What an antibody needs to grip acylphosphatase

The target chain ends in a tyrosine, and that last residue, a broad aromatic ring with a polar tip, lies inside the patch an antibody is asked to cover. The target is acylphosphatase, a small enzyme that cleaves acylphosphates; the sequence may be one domain of it.

Target sequence: MKRVRVKIFGRVQGVFFRYNTRKIAERLGVKGWIRNCEDGSVEAVFEGEDKAVDKIIKWCHKGPSLAKVEKVDVEEEIYRGEFKDFRIVY

The binder is an antibody Fv, made of two chains, VH and VL. It touches the target mainly through its loops, CDR-H1 to H3 on VH and CDR-L1 to L3 on VL. Numbering runs sequentially along each chain.

Starting binder, VH then VL: VH: EVQLVESGGGLVQPGGSLRLSCAASGFTISKYMIHWVRQAPGKGLEWVASISLAGGYTYYADSVKGRFTISADTSKNTAYLQMNSLRAEDTAVYYCARFNVSPETDEPRSYWGQGTLVTVSS VL: DIQMTQSPSSLSASVGDRVTITCRASQSDIDDLAWYQQKPGKAPKLLIYSYSNLASGVPSRFSGSRSGTDFTLTISSLQPEDFATYYCQQKEFYPYTFGEGTKVEIK

Modelled complex:
Amino acid sequence: MKRVRVKIFGRVQGVFFRYNTRKIAERLGVKGWIRNCEDGSVEAVFEGEDKAVDKIIKWCHKGPSLAKVEKVDVEEEIYRGEFKDFRIVY
Amino acid sequence: EVQLVESGGGLVQPGGSLRLSCAASGFTISKYMIHWVRQAPGKGLEWVASISLAGGYTYYADSVKGRFTISADTSKNTAYLQMNSLRAEDTAVYYCARFNVSPETDEPRSYWGQGTLVTVSS
Amino acid sequence: DIQMTQSPSSLSASVGDRVTITCRASQSDIDDLAWYQQKPGKAPKLLIYSYSNLASGVPSRFSGSRSGTDFTLTISSLQPEDFATYYCQQKEFYPYTFGEGTKVEIK
Repeated sequence: MKRVRVKIFGRVQGVFFRYNTRKIAERLGVKGWIRNCEDGSVEAVFEGEDKAVDKIIKWCHKGPSLAKVEKVDVEEEIYRGEFKDFRIVY
Repeated sequence: EVQLVESGGGLVQPGGSLRLSCAASGFTISKYMIHWVRQAPGKGLEWVASISLAGGYTYYADSVKGRFTISADTSKNTAYLQMNSLRAEDTAVYYCARFNVSPETDEPRSYWGQGTLVTVSS
Repeated sequence: DIQMTQSPSSLSASVGDRVTITCRASQSDIDDLAWYQQKPGKAPKLLIYSYSNLASGVPSRFSGSRSGTDFTLTISSLQPEDFATYYCQQKEFYPYTFGEGTKVEIK
């Protein structure tokens, strides 16, 4: 079990990034949240099994077909087990 | 106090060019997306362009793509809309705006300038 | 592109009336839907964000809701200062699109 925070830079807002990330998180059993940041980046917190979290991080480096991901900053955090699902937040 | 002030509007002939400015105060534009939205006289609102300095990306409506360029100068805390090959249908009041998606406090989630009028006419 | 079909285009109402304005999105999965109020010669003013959240300083007579792809702005008891034009905007997918607007006039 692990928890990570990611910040995703590039052409990543308004391109189905959050919607597709939620679909993948639900499929992998990853919990947490994702949001559009005011600077145009996307930020997410992923909690789950180590392999599942690694898979969704890998996907974030590519994103959906309309996205152009320039950088993904990954910060590991202490696992808390605090989420019941994966949500888009505003 | 967060403020956005547009300038640079005026009368221009079809095929001409104008550069609009959006001077920001009370915040650092490199930390926020800046948007241009226009409104033709008696008509509704139309999104035109957006810039993310952090992401290094710009976004355009199809109606202006290839003719308009959004940019910013962080040293002047100002965003710009360069409008080339202007057409009569580009006649509008042009607003710049900042949309807060997840503010840390109870600050407003939307800031708009007062608008600047662009008239494209012979 | 996501079309936002707003109705009605205009309406006449009296002070105290309940007013309902609708926007229909051309696709599902729109959560970032805003409602704006605009008075002549002024910039739009945000009323509702994320389809149902009241913006700071906006009177509680304003509310928003969603049912599927239909978004609704409701004014529970119309006041004199509420005569304006109202727009919805989706900010989920580029291009960010507005509804055509609804002009609310005094009867």

The closing tyrosine is Y90. Around it the target offers a basic stretch (R18, R22), an exposed ring (F16), an acidic corner (E38, D39) and a strand edge bearing R11 and E70. The structures here, and every verdict on binding, are a computer model's predictions; nobody has observed them in an experiment. Each step puts substitutions into the baseline, the best design so far.

Following Y32->M in CDR-H1 and S52->R and G55->A in CDR-H2, all on VH, how does the binder compare with the baseline? It is predicted to bind far worse, and the baseline stays. There, Y32 lies against the target's E38, and S52 hydrogen-bonds to the backbone of D39. The model finds no reliable placement for the variant, so its contacts can't be read. Arginine is much larger than serine and may not fit, but the three changes can't be separated.

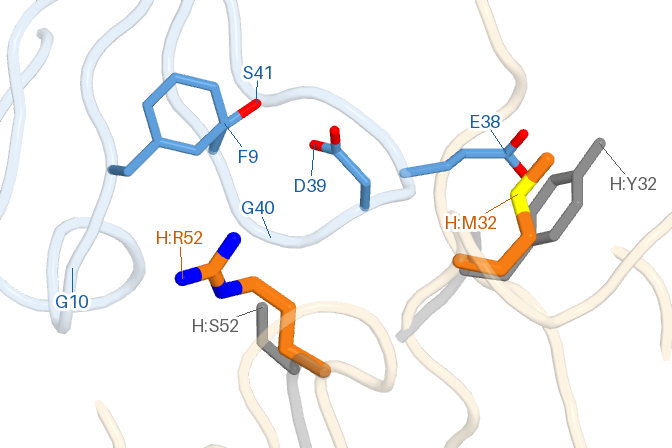
VH Y32->M and S52->R, with the old side chains in gray, the new in orange and the target's F9, G10, E38, D39, G40 and S41 in blue. Each close-up shows one of several predicted models, with close polar atoms joined by dashes; the description keeps to bonds found in a majority of the models.

With VH Y57->N in CDR-H2, VH S102->T in CDR-H3 and VL Y96->P in CDR-L3, is binding tightened or loosened? Loosened, and by a large margin, the model predicts; the baseline is unchanged. Y57 spans the target's G10, R11, K68 and E70, and hydrogen-bonds to E70. Asparagine is smaller and has no ring, so it probably can't cover that ground. The other two residues make only slight contact beforehand, and the variant's pose is too uncertain to compare.

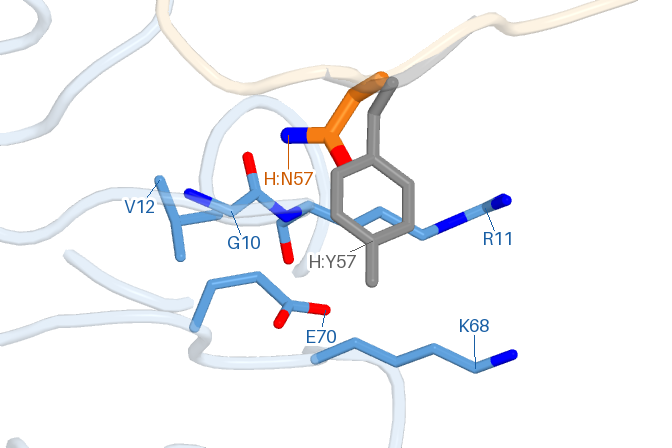
VH Y57->N, laid onto the earlier design's pose, near the target's G10, R11, V12, K68 and E70.

If VH Y32->H (CDR-H1), VH N100->I (CDR-H3) and VL E92->Y (CDR-L3) went into the binder, would the complex be more or less stable? Less stable, by prediction, so the baseline holds. H32 still touches the target's E38 and adds a hydrogen bond to it, while VH R98 gains a salt bridge with E38. On VL, Y92 trades a salt bridge with R18 for contact with Y19, and D31 leaves Y90. These gains and losses don't settle which change does the harm.

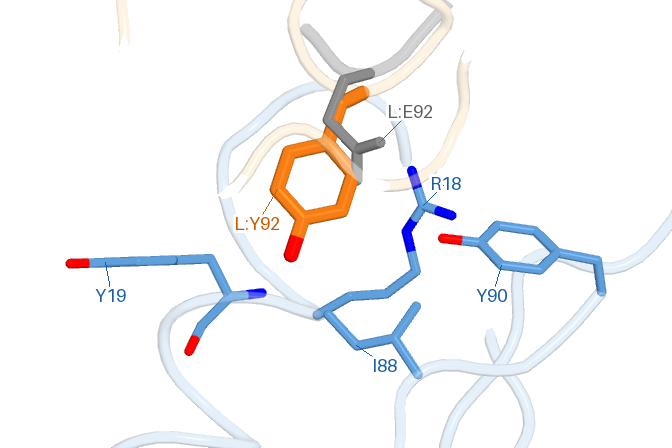
VL E92->Y, with the target's R18, Y19, I88 and Y90.

Following VH G55->Q in CDR-H2, how does the binder compare with the baseline? It is predicted to bind better, and it becomes the new baseline. G55 has no side chain and only grazes the target's G10 and D39. Q55 lies over F9, G40 and S41 and hydrogen-bonds to the backbone of G10. A longer, polar side chain probably suits this strand edge. Elsewhere, VL D31 swaps contact with Y90 for a salt bridge with R22. As the only substitution, G55->Q earns the credit.

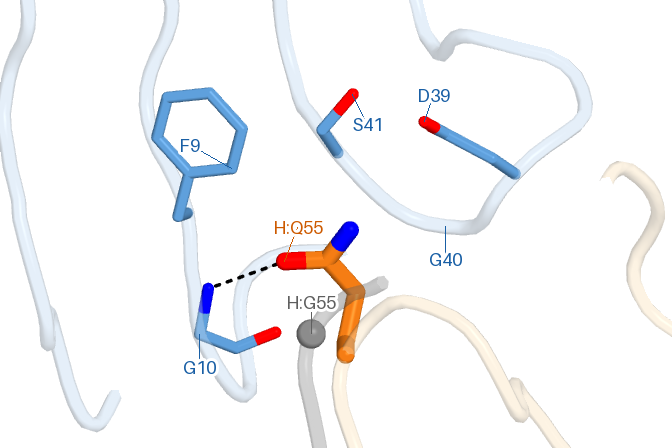
VH G55->Q, with the target's F9, G10, D39, G40 and S41.

With VH Y32->N (CDR-H1), VH Y59->F (CDR-H2) and VL Y96->R (CDR-L3), is binding tightened or loosened? Much loosened, the model expects, and the baseline stays. In it, Y32 rests on the target's E38, Y59 on R11 and Y96 on G14. No trustworthy pose emerges for the variant. Asparagine gives up the ring at position 32, a plausible part of the loss, though the step can't single it out.

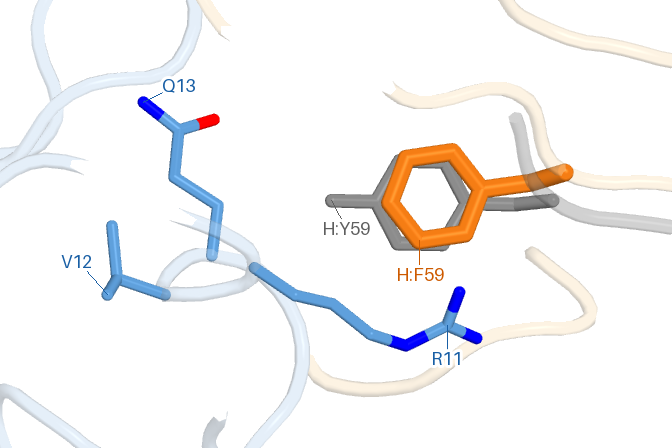
VH Y59->F, with the target's R11, V12 and Q13.

If VH K31->I (CDR-H1), VL D32->F (CDR-L1) and VL F93->V (CDR-L3) went in, would the complex be more or less stable? Far less stable, by prediction; the baseline is kept. VL D32 forms a salt bridge with the target's R18. F32 still touches R18 and Y90, and reaches I88, but an uncharged ring can't replace that charge pair, which may explain some of the loss. V93 keeps F16, gains G14 and gives up V15 and L66.

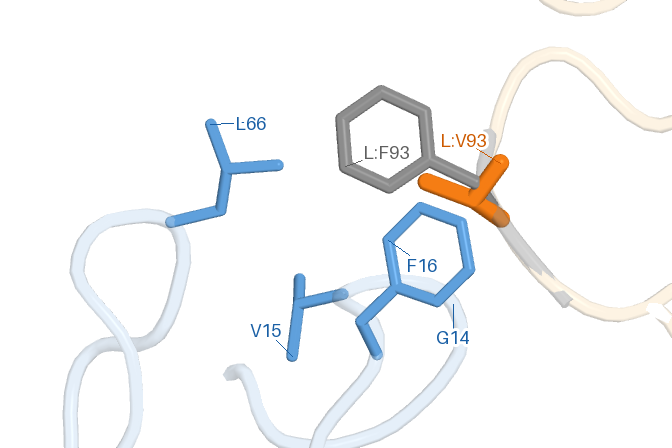
VL F93->V, with the target's G14, V15, F16 and L66.

Following VH N100->P in CDR-H3, how does the binder compare with the baseline? Far worse in predicted binding, so the baseline stands. N100 lies against the target's E38, and P100 holds no steady contact. Three VL contacts go too: I30 with F16, Y49 with Y90 and Y96 with G14. Proline is rigid and may disturb the loop, at least in this setting.

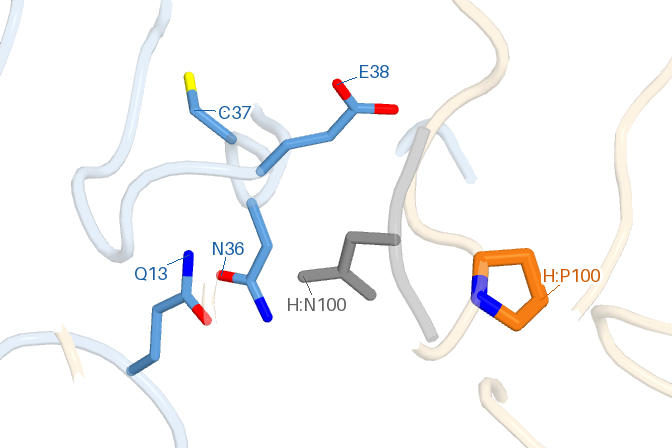
VH N100->P, with the target's Q13, N36, C37 and E38.

With VH Q55->S (CDR-H2), VH R109->Y (CDR-H3) and VL F93->I (CDR-L3), is binding tightened or loosened? Loosened heavily, the model predicts, and the baseline remains. S55 touches only the target's G10, losing the reach of glutamine. R109 hydrogen-bonds to the backbone of Y90, whereas Y109 finds no steady partner. I93 keeps F16 but leaves V15 and L66. Shorter reach at 55 is a likely cost, shared with the others.

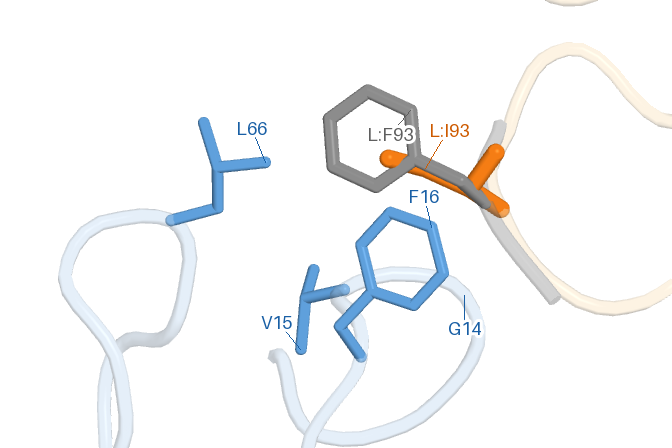
VL F93->I, with the target's G14, V15, F16 and L66.

If VH K31->E in CDR-H1 went into the binder, would the complex be more or less stable? Far less stable, by prediction, leaving the baseline in place. K31 sits at the edge of the target's E38 and D39, grazing both. Glutamate puts a negative charge beside two others, and repulsion is the likely trouble. The model can't place this variant with confidence, but here a single substitution carries the whole loss.

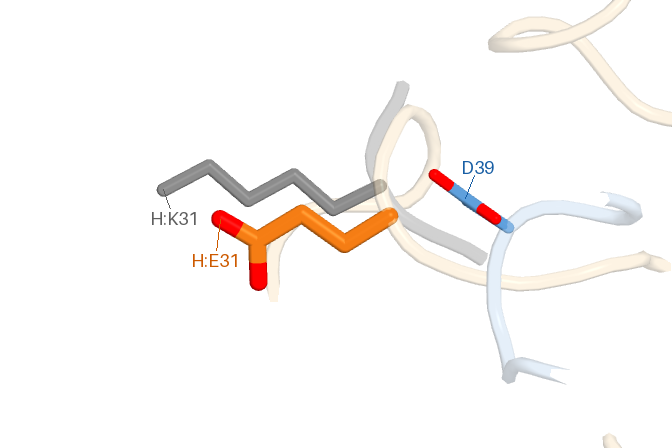
VH K31->E, laid onto the earlier design's pose, near the target's D39.

Following VH V101->I (CDR-H3), VL Q27->R (CDR-L1) and VL S50->N (CDR-L2), how does the binder compare with the baseline? It is predicted to bind worse, and the baseline stays. Yet I101 gains a backbone hydrogen bond to the target's E38, R27 keeps its place on F16, N50 keeps its place on Y90, and VL D29 newly reaches F16. The contacts don't explain the loss.

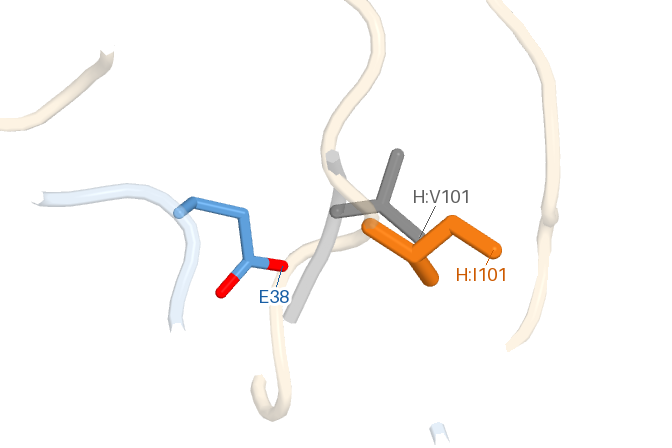
VH V101->I, with the target's E38.

With VH V101->A (CDR-H3), VL Y49->E (framework) and VL Y94->W (CDR-L3), is binding tightened or loosened? Strongly loosened, by the model's reckoning; the baseline is retained. VL Y49 lies on the target's Y90, and VL Y94 covers Q13 and G14. The variant has no dependable pose. Glutamate swaps an aromatic surface for a charge next to Y90's ring, a probable cost, but one of three changes.

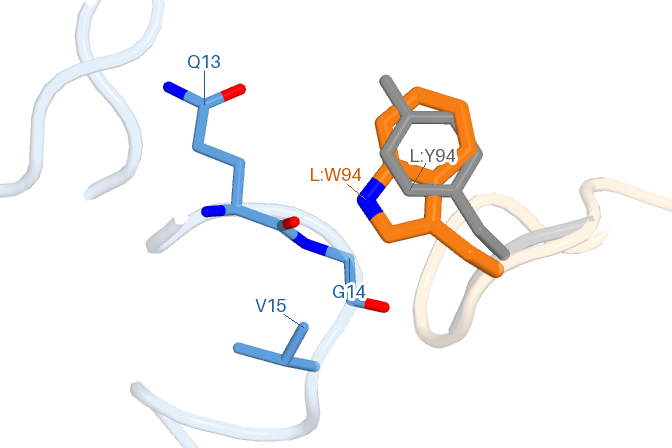
VL Y94->W, laid onto the earlier design's pose, near the target's Q13, G14 and V15.

If VH R109->Q in CDR-H3 went in, would the complex be more or less stable? Far less stable, by prediction, so the baseline is unchanged. R109 hydrogen-bonds to the backbone of the target's Y90. Q109 has no steady contact, the binder shifts on the target, and VL Y94 comes away from Q13. Glutamine is polar but shorter and uncharged, which may be why it fails to stand in.

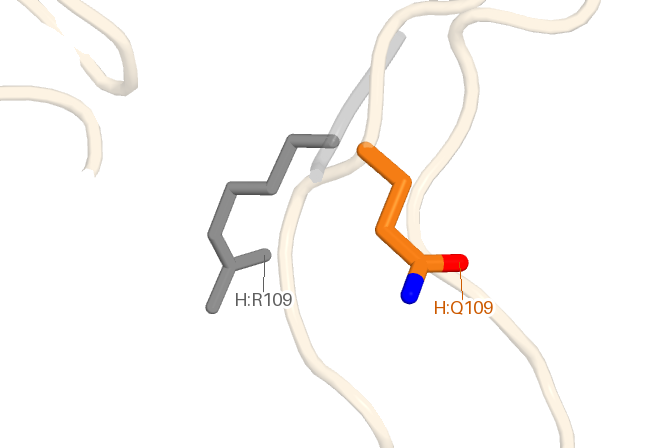
VH R109->Q, with the old binder laid onto the new pose and no target residue close enough to be drawn.

Following VH Y32->S (CDR-H1), VH A54->Y (CDR-H2) and VL F93->M (CDR-L3), how does the binder compare with the baseline? Worse in predicted binding; the baseline stays. Y54 adds the target's F9 to its contact with D39, and VH Q55 gains a hydrogen bond to the backbone of G40. But S32 only grazes E38 and D39, and M93 leaves V15 and L66. Losing the ring at 32 may outweigh the gains, though the step doesn't isolate it.

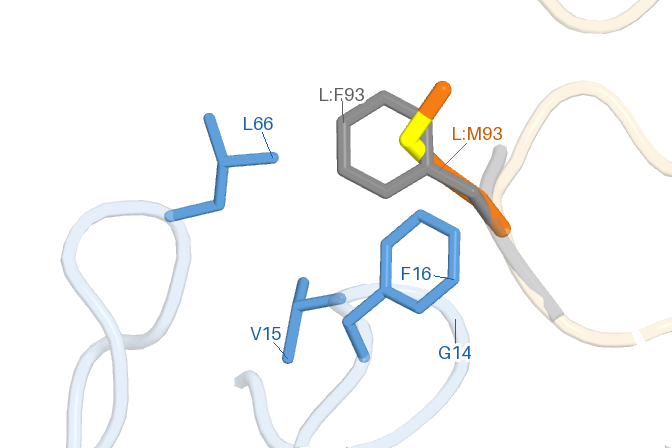
VL F93->M, with the target's G14, V15, F16 and L66.

With VH Y32->G (CDR-H1), VH Y59->K (CDR-H2) and VL Y94->F (CDR-L3), is binding tightened or loosened? Loosened, the model predicts, and the baseline holds. F94 keeps every contact of Y94. K59, however, brings a positive charge close to the target's R11, and repulsion there is a likely cost. G32 barely reaches E38, and VH Y57 loses its contact and hydrogen bond with E70.

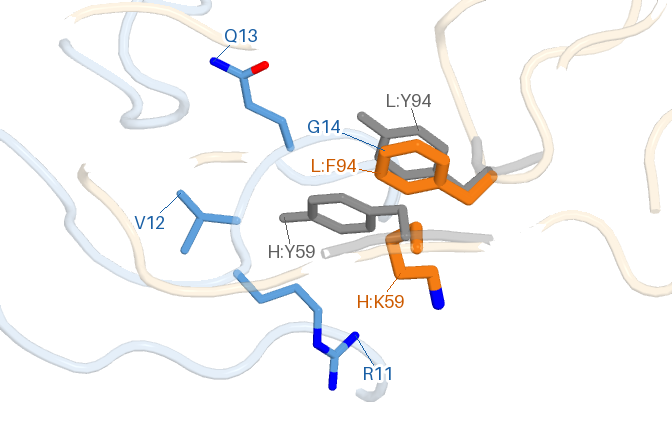
VL Y94->F and VH Y59->K, with the target's R11, V12, Q13 and G14.

If VH Y57->W (CDR-H2), VL D29->N (CDR-L1) and VL E92->R (CDR-L3) went in, would the complex be more or less stable? Far less stable, by prediction; the baseline remains. E92 forms a salt bridge with the target's R18, so arginine there sets like charges together, a probable source of trouble. D29 hydrogen-bonds to Y19, and Y57 to E70. The variant's own contacts are too uncertain to read.

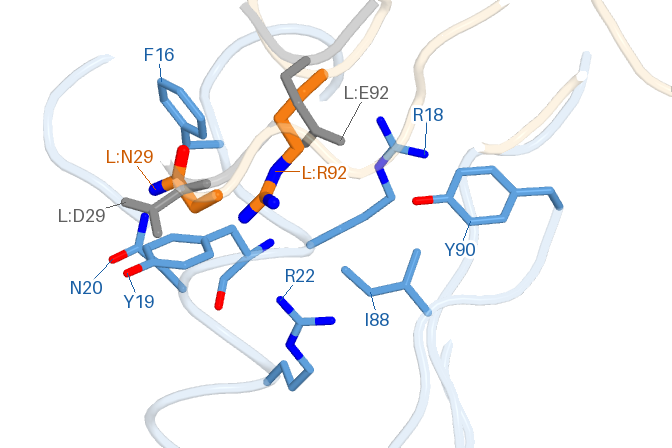
VL E92->R and D29->N, laid onto the earlier design's pose, near the target's F16, R18, Y19, N20, R22, I88 and Y90.

Following VH M33->I (CDR-H1), VH N100->P (CDR-H3) and VL D29->N (CDR-L1), how does the binder compare with the baseline? It is predicted to bind better, and becomes the new baseline. I33 keeps its backbone hydrogen bond with the target's E38 and its contact with G40; N29 keeps its hydrogen bond to Y19. P100 again lacks steady contact, but VH K31 gains a backbone hydrogen bond with D39, and Q55 one to D39's backbone. Proline, harmful alone, is tolerated in this company; the contacts don't show why.

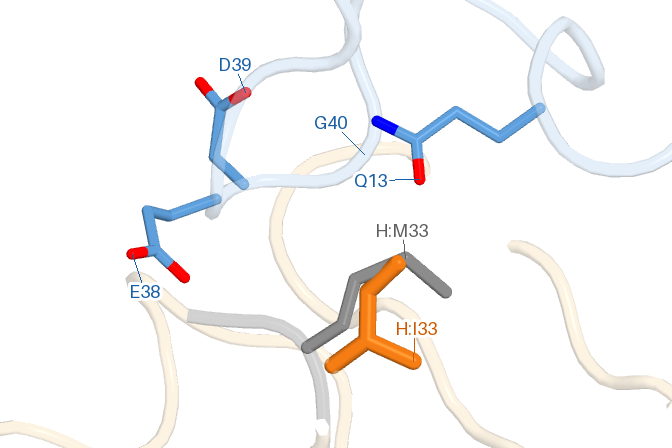
VH M33->I, with the target's Q13, E38, D39 and G40.

With VL S50->L (CDR-L2) and VL E92->Q and F93->V (both CDR-L3), is binding tightened or loosened? Tightened, the model predicts, and this is the new baseline. S50 touches only the target's Y90; L50 covers I88, V89 and Y90, a greasy side chain on a largely greasy patch, which probably helps. Q92 loses the salt bridge with R18 but stays on F16. VH R98 gains a salt bridge with E38. Credit belongs to the set.

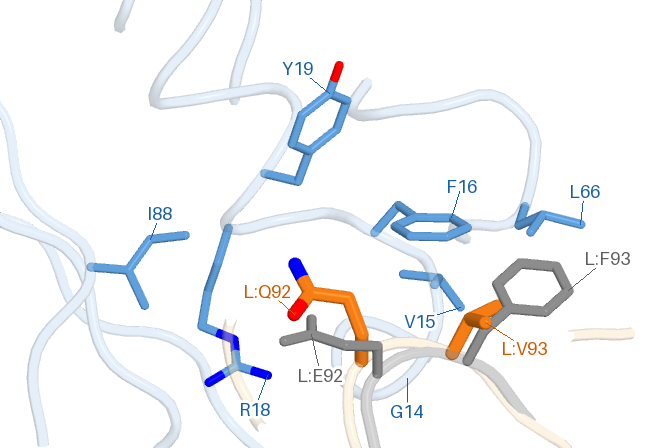
VL E92->Q and F93->V, with the target's G14, V15, F16, R18, Y19, L66 and I88.

If VH I33->N (CDR-H1) and VH S52->I and T58->A (both CDR-H2) went in, would the complex be more or less stable? Far less stable, by prediction, and the baseline stays. The binder moves to a different pose, where N33 and I52 meet the target's E82 and A58 grazes K84. The contacts with E38, G40 and D39 are gone. Isoleucine can't make the side-chain hydrogen bond that S52 gives D39, a possible factor.

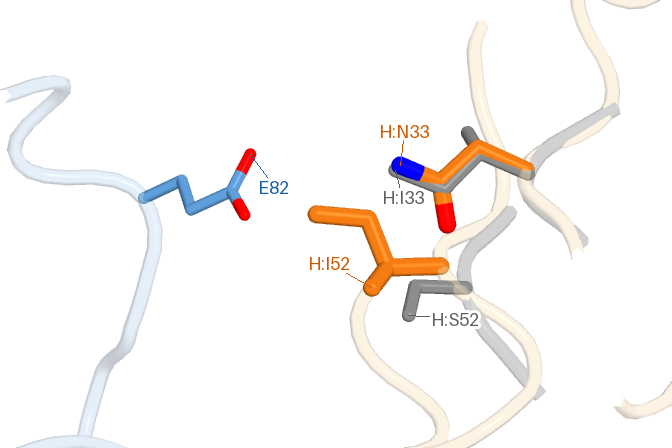
VH I33->N and S52->I, with the old binder laid onto the new pose and the target's E82 drawn.

The best design is therefore the baseline as it now stands, carrying VH M33->I, G55->Q and N100->P, and VL D29->N, S50->L, E92->Q and F93->V. It is predicted to bind far better than the start.

Final binder, VH then VL: VH: EVQLVESGGGLVQPGGSLRLSCAASGFTISKYIIHWVRQAPGKGLEWVASISLAQGYTYYADSVKGRFTISADTSKNTAYLQMNSLRAEDTAVYYCARFPVSPETDEPRSYWGQGTLVTVSS VL: DIQMTQSPSSLSASVGDRVTITCRASQSNIDDLAWYQQKPGKAPKLLIYLYSNLASGVPSRFSGSRSGTDFTLTISSLQPEDFATYYCQQKQVYPYTFGEGTKVEIK

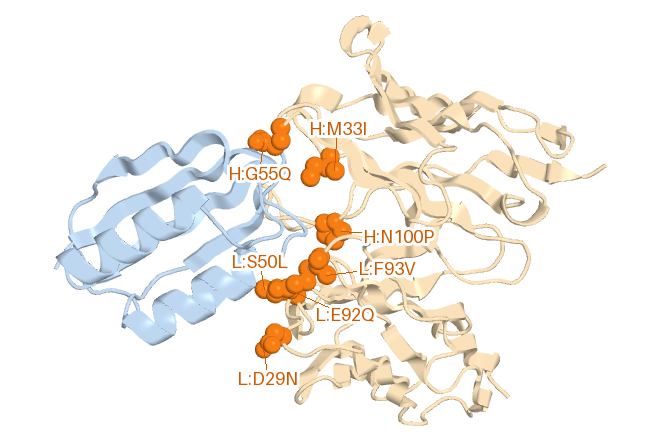
The whole final complex, with the target in pale blue, the binder in pale orange and the side chains that differ from the start as orange spheres.

What does this target want from a binder? On VH, the predictions favor a long polar side chain at 55, where glutamine wins alone, and arginine at 109, where glutamine fails alone. They favor keeping tyrosine at 57, over R11 and E70, and at 32, against E38, since every step that replaces either one loses, though always in company. Serine at 52 has the same kind of support. Position 31 should not be acidic, because D39 is close by, and a positive charge at 59 looks unwise beside R11.

On VL, the predictions favor acids at 31 and 32, facing R22 and R18, and a greasy residue at 50 against I88, V89 and Y90. Position 92 accepts glutamate or glutamine, while arginine there risks repelling R18. Valine at 93 appears in both a losing and a winning set, so it depends on its partners, as proline does at VH 100. Most of these lessons come from substitutions made together, and they are best held as expectations to test.